# Reading a minibinder's interface with a YceI-like protein

The target is a lipid/polyisoprenoid-binding YceI-like domain-containing protein from Bacteroidota: MFHFIVSLLFYILVPQHDFHTSWMNLTFNEKNNQFEVSWRTDTEHLEGVLTSFSGMEIKLENTSIEDHKVLLNNYIDKNTSLLFNQQMQLLEIDVVEVTFAEVVVHFKPIKYKRKLKSVTVASTLLQLVFPNQINMVQVNYKGKMYSMLLGGSKTVEEVFLD

The starting design is a 69-residue minibinder: NEELEEAKTDLRYAHGSLLYILIILQEKLARSSSGGERRDLRERIGIVERDIARVDAAIARVAAALAAQ

Backbone model:
Amino acid sequence: MFHFIVSLLFYILVPQHDFHTSWMNLTFNEKNNQFEVSWRTDTEHLEGVLTSFSGMEIKLENTSIEDHKVLLNNYIDKNTSLLFNQQMQLLEIDVVEVTFAEVVVHFKPIKYKRKLKSVTVASTLLQLVFPNQINMVQVNYKGKMYSMLLGGSKTVEEVFLD
Amino acid sequence: NEELEEAKTDLRYAHGSLLYILIILQEKLARSSSGGERRDLRERIGIVERDIARVDAAIARVAAALAAQ
């Protein structure tokens, strides 16, 4: 409570565009025995990275995202590996939301009925163009939260779930 | 064609597994200071990169076949 005014002022004064951070969320839906997976990142950063990856100028804002879903899925495939219990999972794009500030990629749910003992993420997303990129991963499983911070020399992490 | 779609899916699993191995080897190389170890890691990385290129080429051929129907 005492720090909310100071935190608000700091938020206003710190340039938002200086951070190269993305966020992947994996949330287990117990009712359906499936993971709901999303990835969010800065729009301008992703456009720059996709431009470098494809060799063509890519603008996502104010265009049909359907024109770029295949490119984006290929890019994610070449820069991300997700393993449940050391078994590879495929990420399939379902819906992409684009604003001037951020892109949110929603993947198709990943059905998983077995007891999940570990999650491994390997990620180099955006790092070829932005060497200081940080790719954060959050896993929410049966009321517990697990976090990974992938950047610098640490591009792979495994978390063990109870 | 369902057979072609299944082949594409299998190749994507293979690609994901190879990418995972590549990222681990690259991370080990970035942390290594031993000349012998670095040479061994570069050789292993080269093998994995060539296998990824073969899988990528196979994916491209399957995708082209799917587009041609």
């Amino acid at each position: 409570m005492f720090h909310f005014i100071v935190s608000l002022l700091f938020y206003i004064l710190v340039p938002q565009h200086d951070f190269h951070t993305s966020w992947m969320n994996l949330t287990f839906n117990e009712k359906n025995n499936q993971f709901e997976v999303s990835w969010r990142t800065d729009t301008e950063h992703l456009e720059g990275v996709l431009t470098s990856f494809s060799g063509m100028e890519i603008k996502l804002e104010n265009t049909s995202i359907e024109d770029h879903k295949v490119l984006l899925n290929n890019y994610i495939d070449k820069n991300t590996s997700l393993l449940f219990n050391q078994q590879m999972q495929l990420l399939e794009i379902d819906v992409v939301e684009v604003t001037f500030a951020e892109v949110v990629v929603h993947f198709k749910p990943i059905k998983y009925k077995r007891k999940l003992k570990s999650v491994t993420v390997a990620s180099t997303l955006l790092q070829l163009v932005f060497p200081n990129q940080i790719n954060m991963v959050q896993v929410n499983y049966k009321g517990k939260m697990y976090s990974m911070l992938l950047g610098g020399s640490k591009t792979v992490e495994e978390v063990f779930l109870d | 064609n369902e057979e072609l779609e299944e082949a594409k899916t299998d190749l994507r699993y293979a690609h994901g597994s190879l990418l995972y191995i590549l990222i681990i080897l690259q991370e080990k190389l970035a942390r290594s200071s031993s000349g012998g170890e670095r040479r061994d890691l570069r050789e292993r990385i080269g093998i994995v990169e060539r296998d990824i290129a073969r899988v990528d080429a196979a994916i491209a051929r399957v995708a082209a076949a799917l587009a041609a129907q």

The site spans the target's helical residues Asp77 to Asn79, strand residues including Ser81, Leu83, Ala122 and Val156, and loops around Leu90 and Thr155. The binder lays its first helix across this surface, while its second helix offers Asp56 to target Lys78.

All structures and binding outcomes here are computed predictions, not measurements. Each mutant makes one or more replacements in the incumbent, the best binder so far, and is compared with it.

## 1. Y20V

If Y20V were built, would it beat the starting design? Probably not; it is predicted to fall far short. Binder Tyr20 rests against the target's strand residues Leu83 and Thr120, and with valine no reliable binding arrangement emerges. Valine is hydrophobic, but presumably too short to cover the same patch.

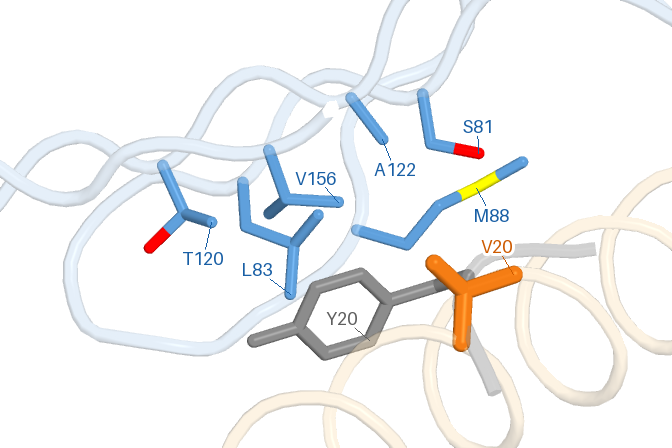
Y20V, with the old side chain gray, the new one orange, and target residues including Leu83 and Thr120 blue. Only one of the repeated predictions is pictured each time, with dashes for its possible hydrogen bonds; the discussion ignores those that don't recur across predictions.

## 2. H15R

Would H15R be a stronger or weaker candidate? Neither; its predicted binding is about the same. Binder His15 leans on target Lys78. Arginine keeps that contact and hydrogen-bonds to the backbone of target Asp77, but brings a positive charge near the lysine. The two effects may cancel, and histidine stays.

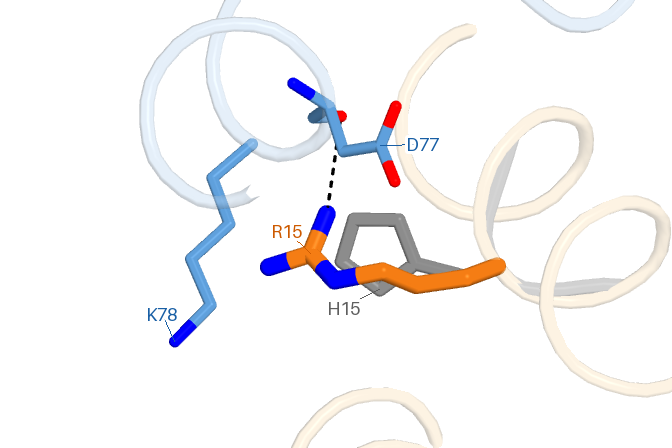
H15R beside target Asp77 and Lys78.

## 3. I24S+E27D

Does I24S+E27D at least match the incumbent? Yes, and it is predicted to surpass it. Binder Ile24 sits against target Val156, which serine only grazes. Binder Glu27 touches target Ser153 and hydrogen-bonds to the Thr155 backbone. The shorter Asp27 lies along target Ser153, Lys154 and Thr155, bonding to the Thr155 side chain and the backbones of Thr155 and Val156.

Elsewhere, binder Tyr20 reaches target Val156, and target Ser153 gains a contact with binder Ala30 and a backbone hydrogen bond from binder Arg31. A closer fit to this loop may explain the gain, though neither replacement is tested alone. Both carry forward.

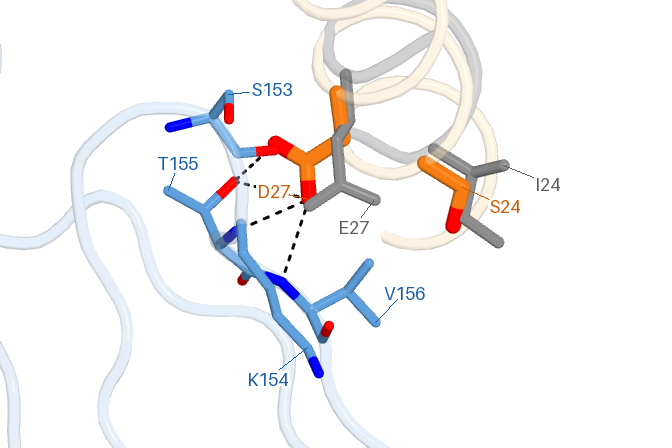
I24S+E27D with target Ser153, Lys154, Thr155 and Val156.

## 4. Y20E+D56Y

Would Y20E+D56Y, once made, outdo the incumbent? Probably not; the prediction is far worse. Binder Tyr20 covers target Leu83, Thr120 and Val156, while binder Asp56 forms a salt bridge with target Lys78. The mutant has no dependable placement. Putting a charge on a largely nonpolar patch and removing the salt bridge could both contribute.

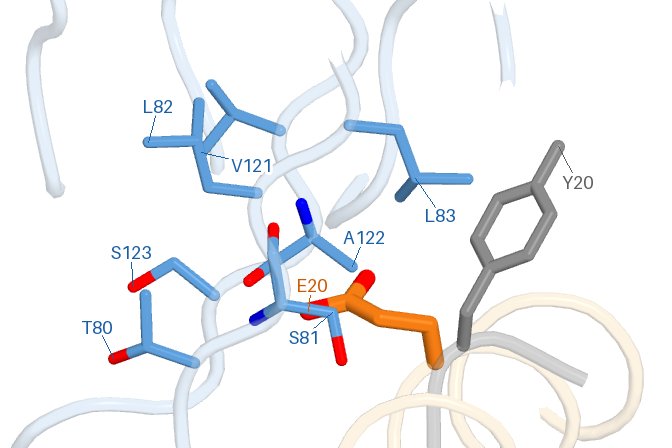
Y20E, with the mutant laid onto the earlier pose, near target Ser81, Leu83 and Ala122.

## 5. I23L

Is I23L a stronger or weaker prospect? Much stronger, the prediction suggests. Binder Ile23 touches target Ala122, Thr124, Thr155 and Val156, whereas leucine keeps only Ala122 and Thr124. Binder Leu19 also leaves target Lys78, and binder Asp27 and Arg31 release target Ser153.

These losses do not explain the improvement. Leucine branches farther from the backbone and generally suits helices better, so it may seat this helix more comfortably. The mutant becomes the incumbent.

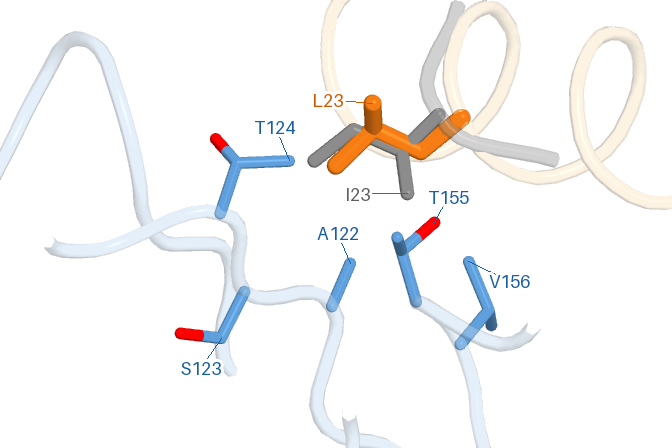
I23L among target Ala122, Thr124, Thr155 and Val156.

## 6. T9I+G16Y

Does T9I+G16Y clear the bar the incumbent sets? No, its modelled binding falls far below it. Binder Thr9 only brushes target Leu90, but binder Gly16 comes close enough for its backbone to hydrogen-bond with target Ser81. No convincing complex is found for the mutant. A tyrosine ring plausibly blocks that close approach, though Ile9 may share the blame.

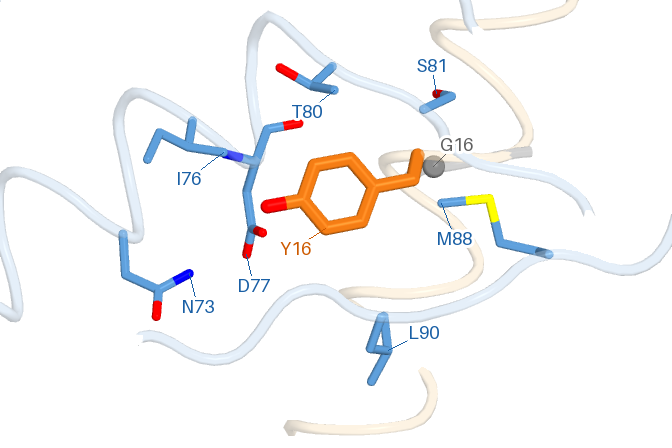
G16Y, superimposed on the earlier pose, near target Asp77, Thr80, Ser81 and Leu90.

## 7. L19N

Assuming L19N were built, would it bind better than the incumbent? Probably not; it is expected to be far weaker. Binder Leu19 nestles against target Asn79 and Thr80. Asparagine trades that packing for a hydrogen bond to target Ser81. An amide already bonds well with water, so the new bond probably repays little of the lost nonpolar contact.

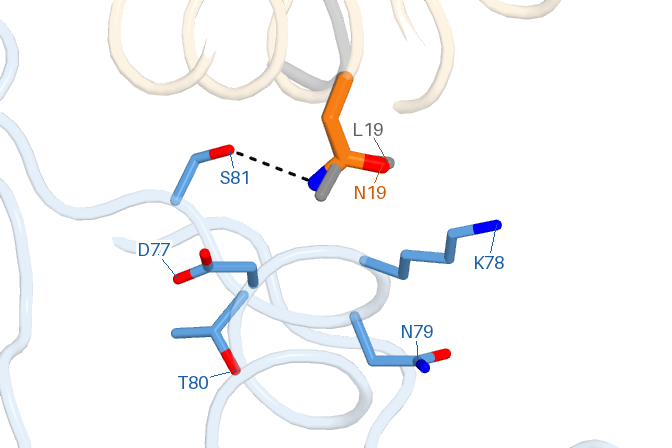
L19N beside target Asn79, Thr80 and Ser81.

## 8. H15D+L23V

Would H15D+L23V strengthen or weaken binding? Weaken it greatly, by prediction. Binder Asp15 loses histidine's contact with target Lys78, despite its complementary charge. Binder Val23 keeps target Ala122 but exchanges Thr124 for Thr155 and Val156.

The contacts that binder Leu19, Asp27 and Arg31 lost with I23L return. Valine branches next to the backbone like isoleucine, so it may restore a less favorable seating, but its effect cannot be separated from that of Asp15.

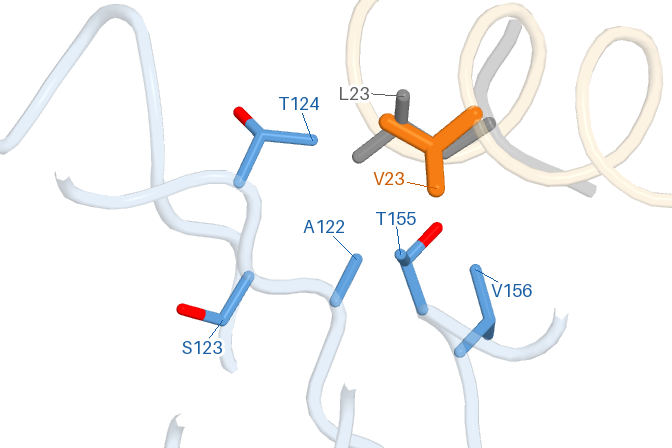
L23V with target Ala122, Thr124, Thr155 and Val156.

## 9. Y20N

Is Y20N at least as good as the incumbent? No, it is predicted to trail by a wide margin. Without the binder's Tyr20 ring on target Leu83, Thr120 and Val156, the complex again becomes uncertain. Valine, glutamate and asparagine differ chemically but all lack a broad aromatic face, which is probably what this patch favors.

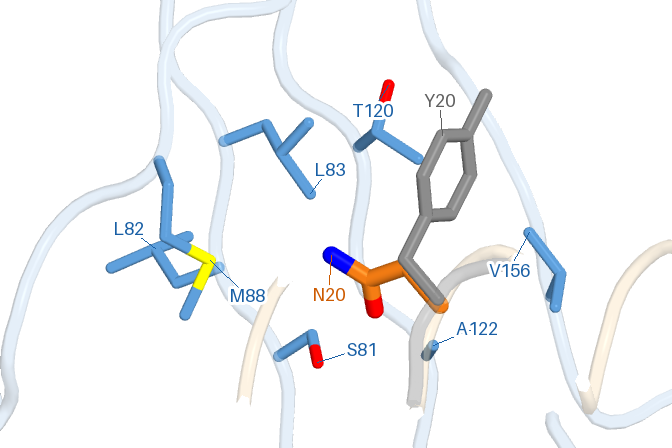
Y20N, overlaid on the earlier pose, near target Leu83, Thr120 and Val156.

## 10. L19E+L23Y

Could L19E+L23Y beat the incumbent? Probably not; its computed binding is far poorer. Binder Leu19 meets target Asn79 and Thr80, and binder Leu23 meets target Ala122 and Thr124. The mutant docks differently, with neither new side chain holding a lasting contact. Charge at 19, bulk at 23, or both may spoil the original fit.

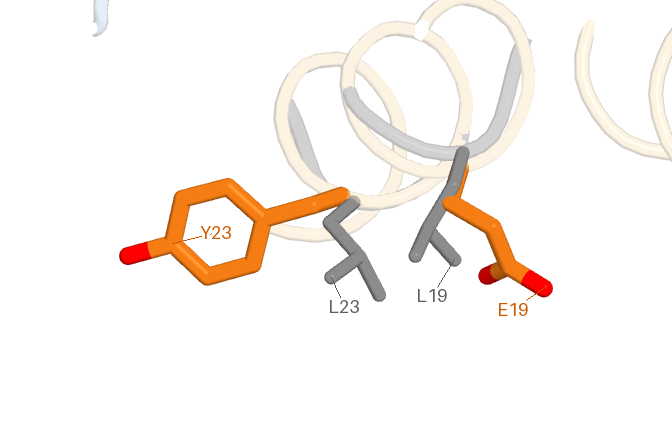
L19E+L23Y, with the old binder laid onto the new pose and no target residue close enough to draw.

## 11. L19N+S24T

Does L19N+S24T make a stronger or weaker candidate? Weaker, it seems from the prediction. Binder Asn19 again swaps packing on target Asn79 and Thr80 for a hydrogen bond to Ser81. Binder Thr24, like serine, only skims target Val156. The setback is smaller than with L19N alone, so threonine may compensate somewhat, but the contacts do not show how.

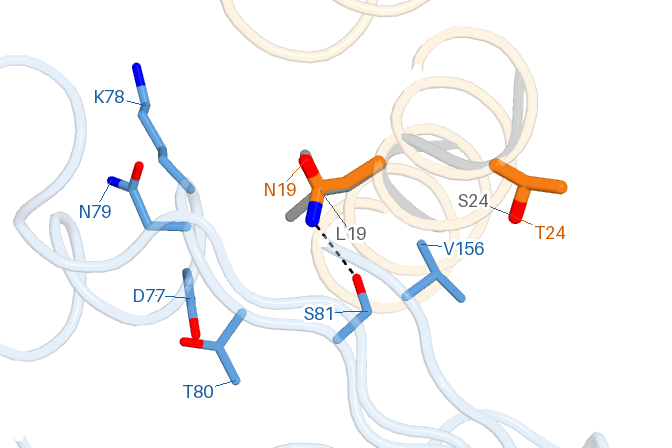
L19N+S24T with target Asn79, Thr80, Ser81 and Val156.

## 12. H15F+D56L

Can H15F+D56L keep up with the incumbent? No, it is expected to fall far behind. Binder His15 and Asp56 both engage target Lys78, by packing and by a salt bridge respectively. With both made nonpolar, no trustworthy binding mode appears. Depriving the lysine of polar partners is a plausible cause, although neither replacement is isolated.

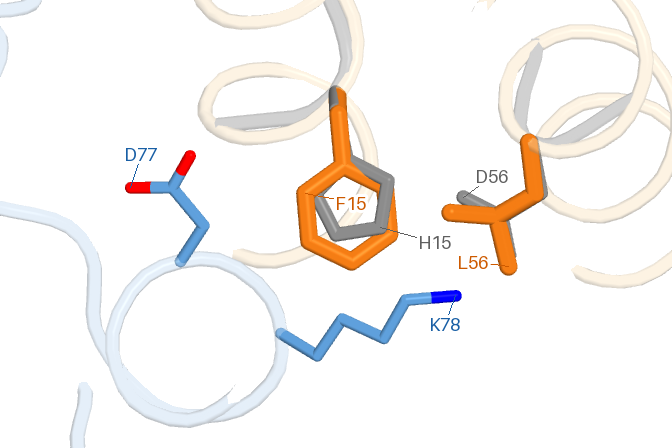
H15F+D56L, placed on the earlier pose, beside target Asp77 and Lys78.

## 13. R12Y+L23Q

If R12Y+L23Q were made, would it overtake the incumbent? Probably not; it is modelled as far weaker. Binder Arg12 forms salt bridges with target Asp77 and Glu92, lies against Leu90 and hydrogen-bonds to the Leu91 backbone. Tyrosine lacks its charge, while glutamine puts a polar group where binder Leu23 meets target Ala122 and Thr124. The binder shifts position and neither newcomer engages consistently. Either replacement could be responsible.

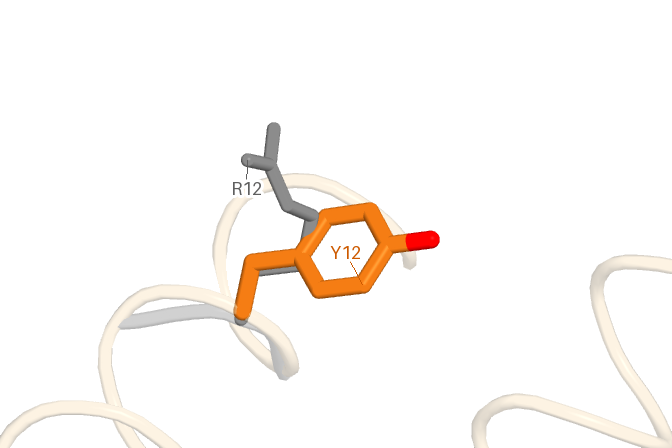
R12Y, with the old binder overlaid on the new pose and no target residue within drawing range.

## 14. R31E

Would R31E bind more strongly or more weakly? Neither; the prediction is about even. Binder Arg31 has no persistent target contact in the incumbent, and glutamate makes none either, which probably explains why reversing the charge matters so little. Arginine stays.

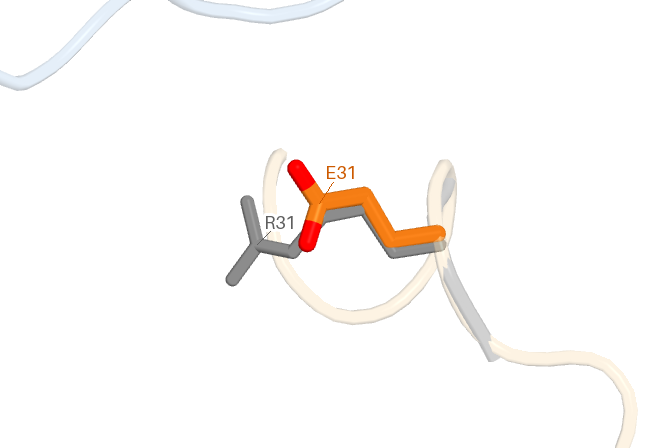
R31E, with no target residue near enough to show.

## 15. L19K

Does L19K meet the incumbent's standard? No, predicted binding is far worse. With lysine replacing the binder leucine that rests on target Asn79 and Thr80, no well-defined complex emerges. Repulsion from target Lys78 may contribute, but the asparagine and glutamate mutants also lose, suggesting a broader preference for a nonpolar side chain.

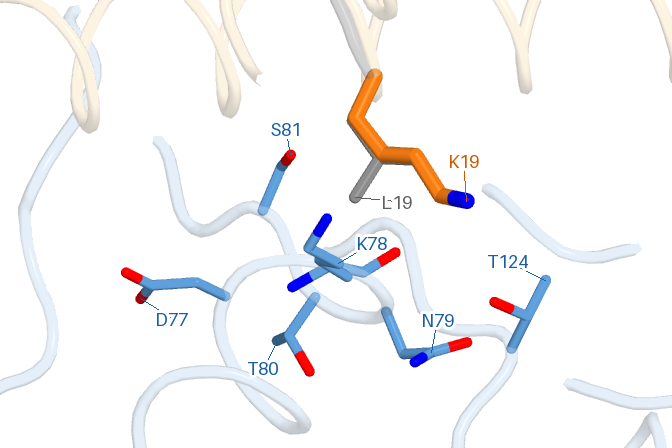
L19K, set onto the earlier pose, near target Lys78, Asn79 and Thr80.

## 16. R31E+G46S

Would R31E+G46S, if built, beat the incumbent? Probably not; they are predicted to be about level. Neither binder position, 31 in the first helix or 46 in the second, holds the target before or after. Since R31E alone is neutral, G46S appears neutral too. Neither is kept.

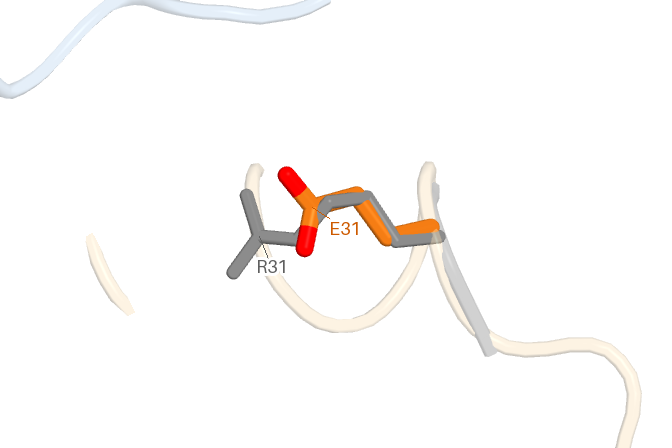
R31E in the double mutant, with no target residue close enough to appear.

## What this target wants

The best design overall carries I23L+I24S+E27D and is predicted to bind far better than the start: NEELEEAKTDLRYAHGSLLYILLSLQDKLARSSSGGERRDLRERIGIVERDIARVDAAIARVAAALAAQ

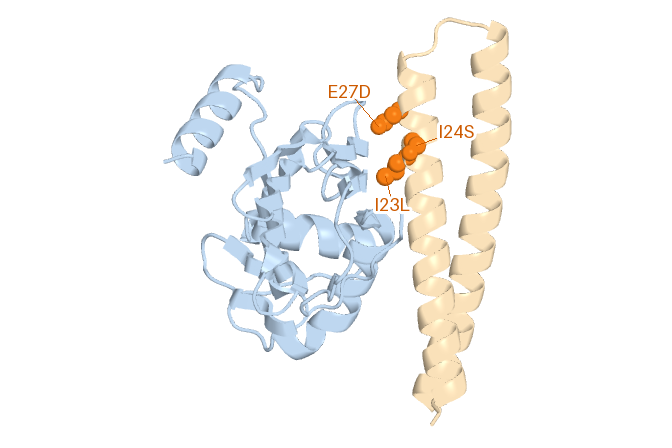
The final complex, with the target pale blue, the binder pale orange, and side chains that differ from the start as orange spheres.

The predictions favor a binder helix with a hydrophobic middle and polar anchors on either side. In the middle, they prefer leucine at 19 against target Asn79 and Thr80, tyrosine at 20 over target Leu83, Thr120 and Val156, and leucine at 23 against target Ala122 and Thr124. Single replacements support each choice.

The other preferences rest on contacts and paired replacements, so they are less certain. Binder position 12 favors a positive arginine for target Asp77 and Glu92, position 16 a tiny glycine beside target Ser81, position 27 a short hydrogen-bonding aspartate for target Thr155 and Val156, and position 56 a negative charge for target Lys78. That lysine also accepts histidine or arginine at binder position 15. Binder Tyr13 covers target Met88 to Leu90 but is never varied, while binder positions 31 and 46 tolerate the changes tried.

The predictions argue against polar or charged residues at binder position 19, losing the ring at 20 and branching next to the backbone at 23, and probably against bulk at 16 or removing the salt bridges. At this site, they appear to favor a side chain that fits over one that simply adds contacts.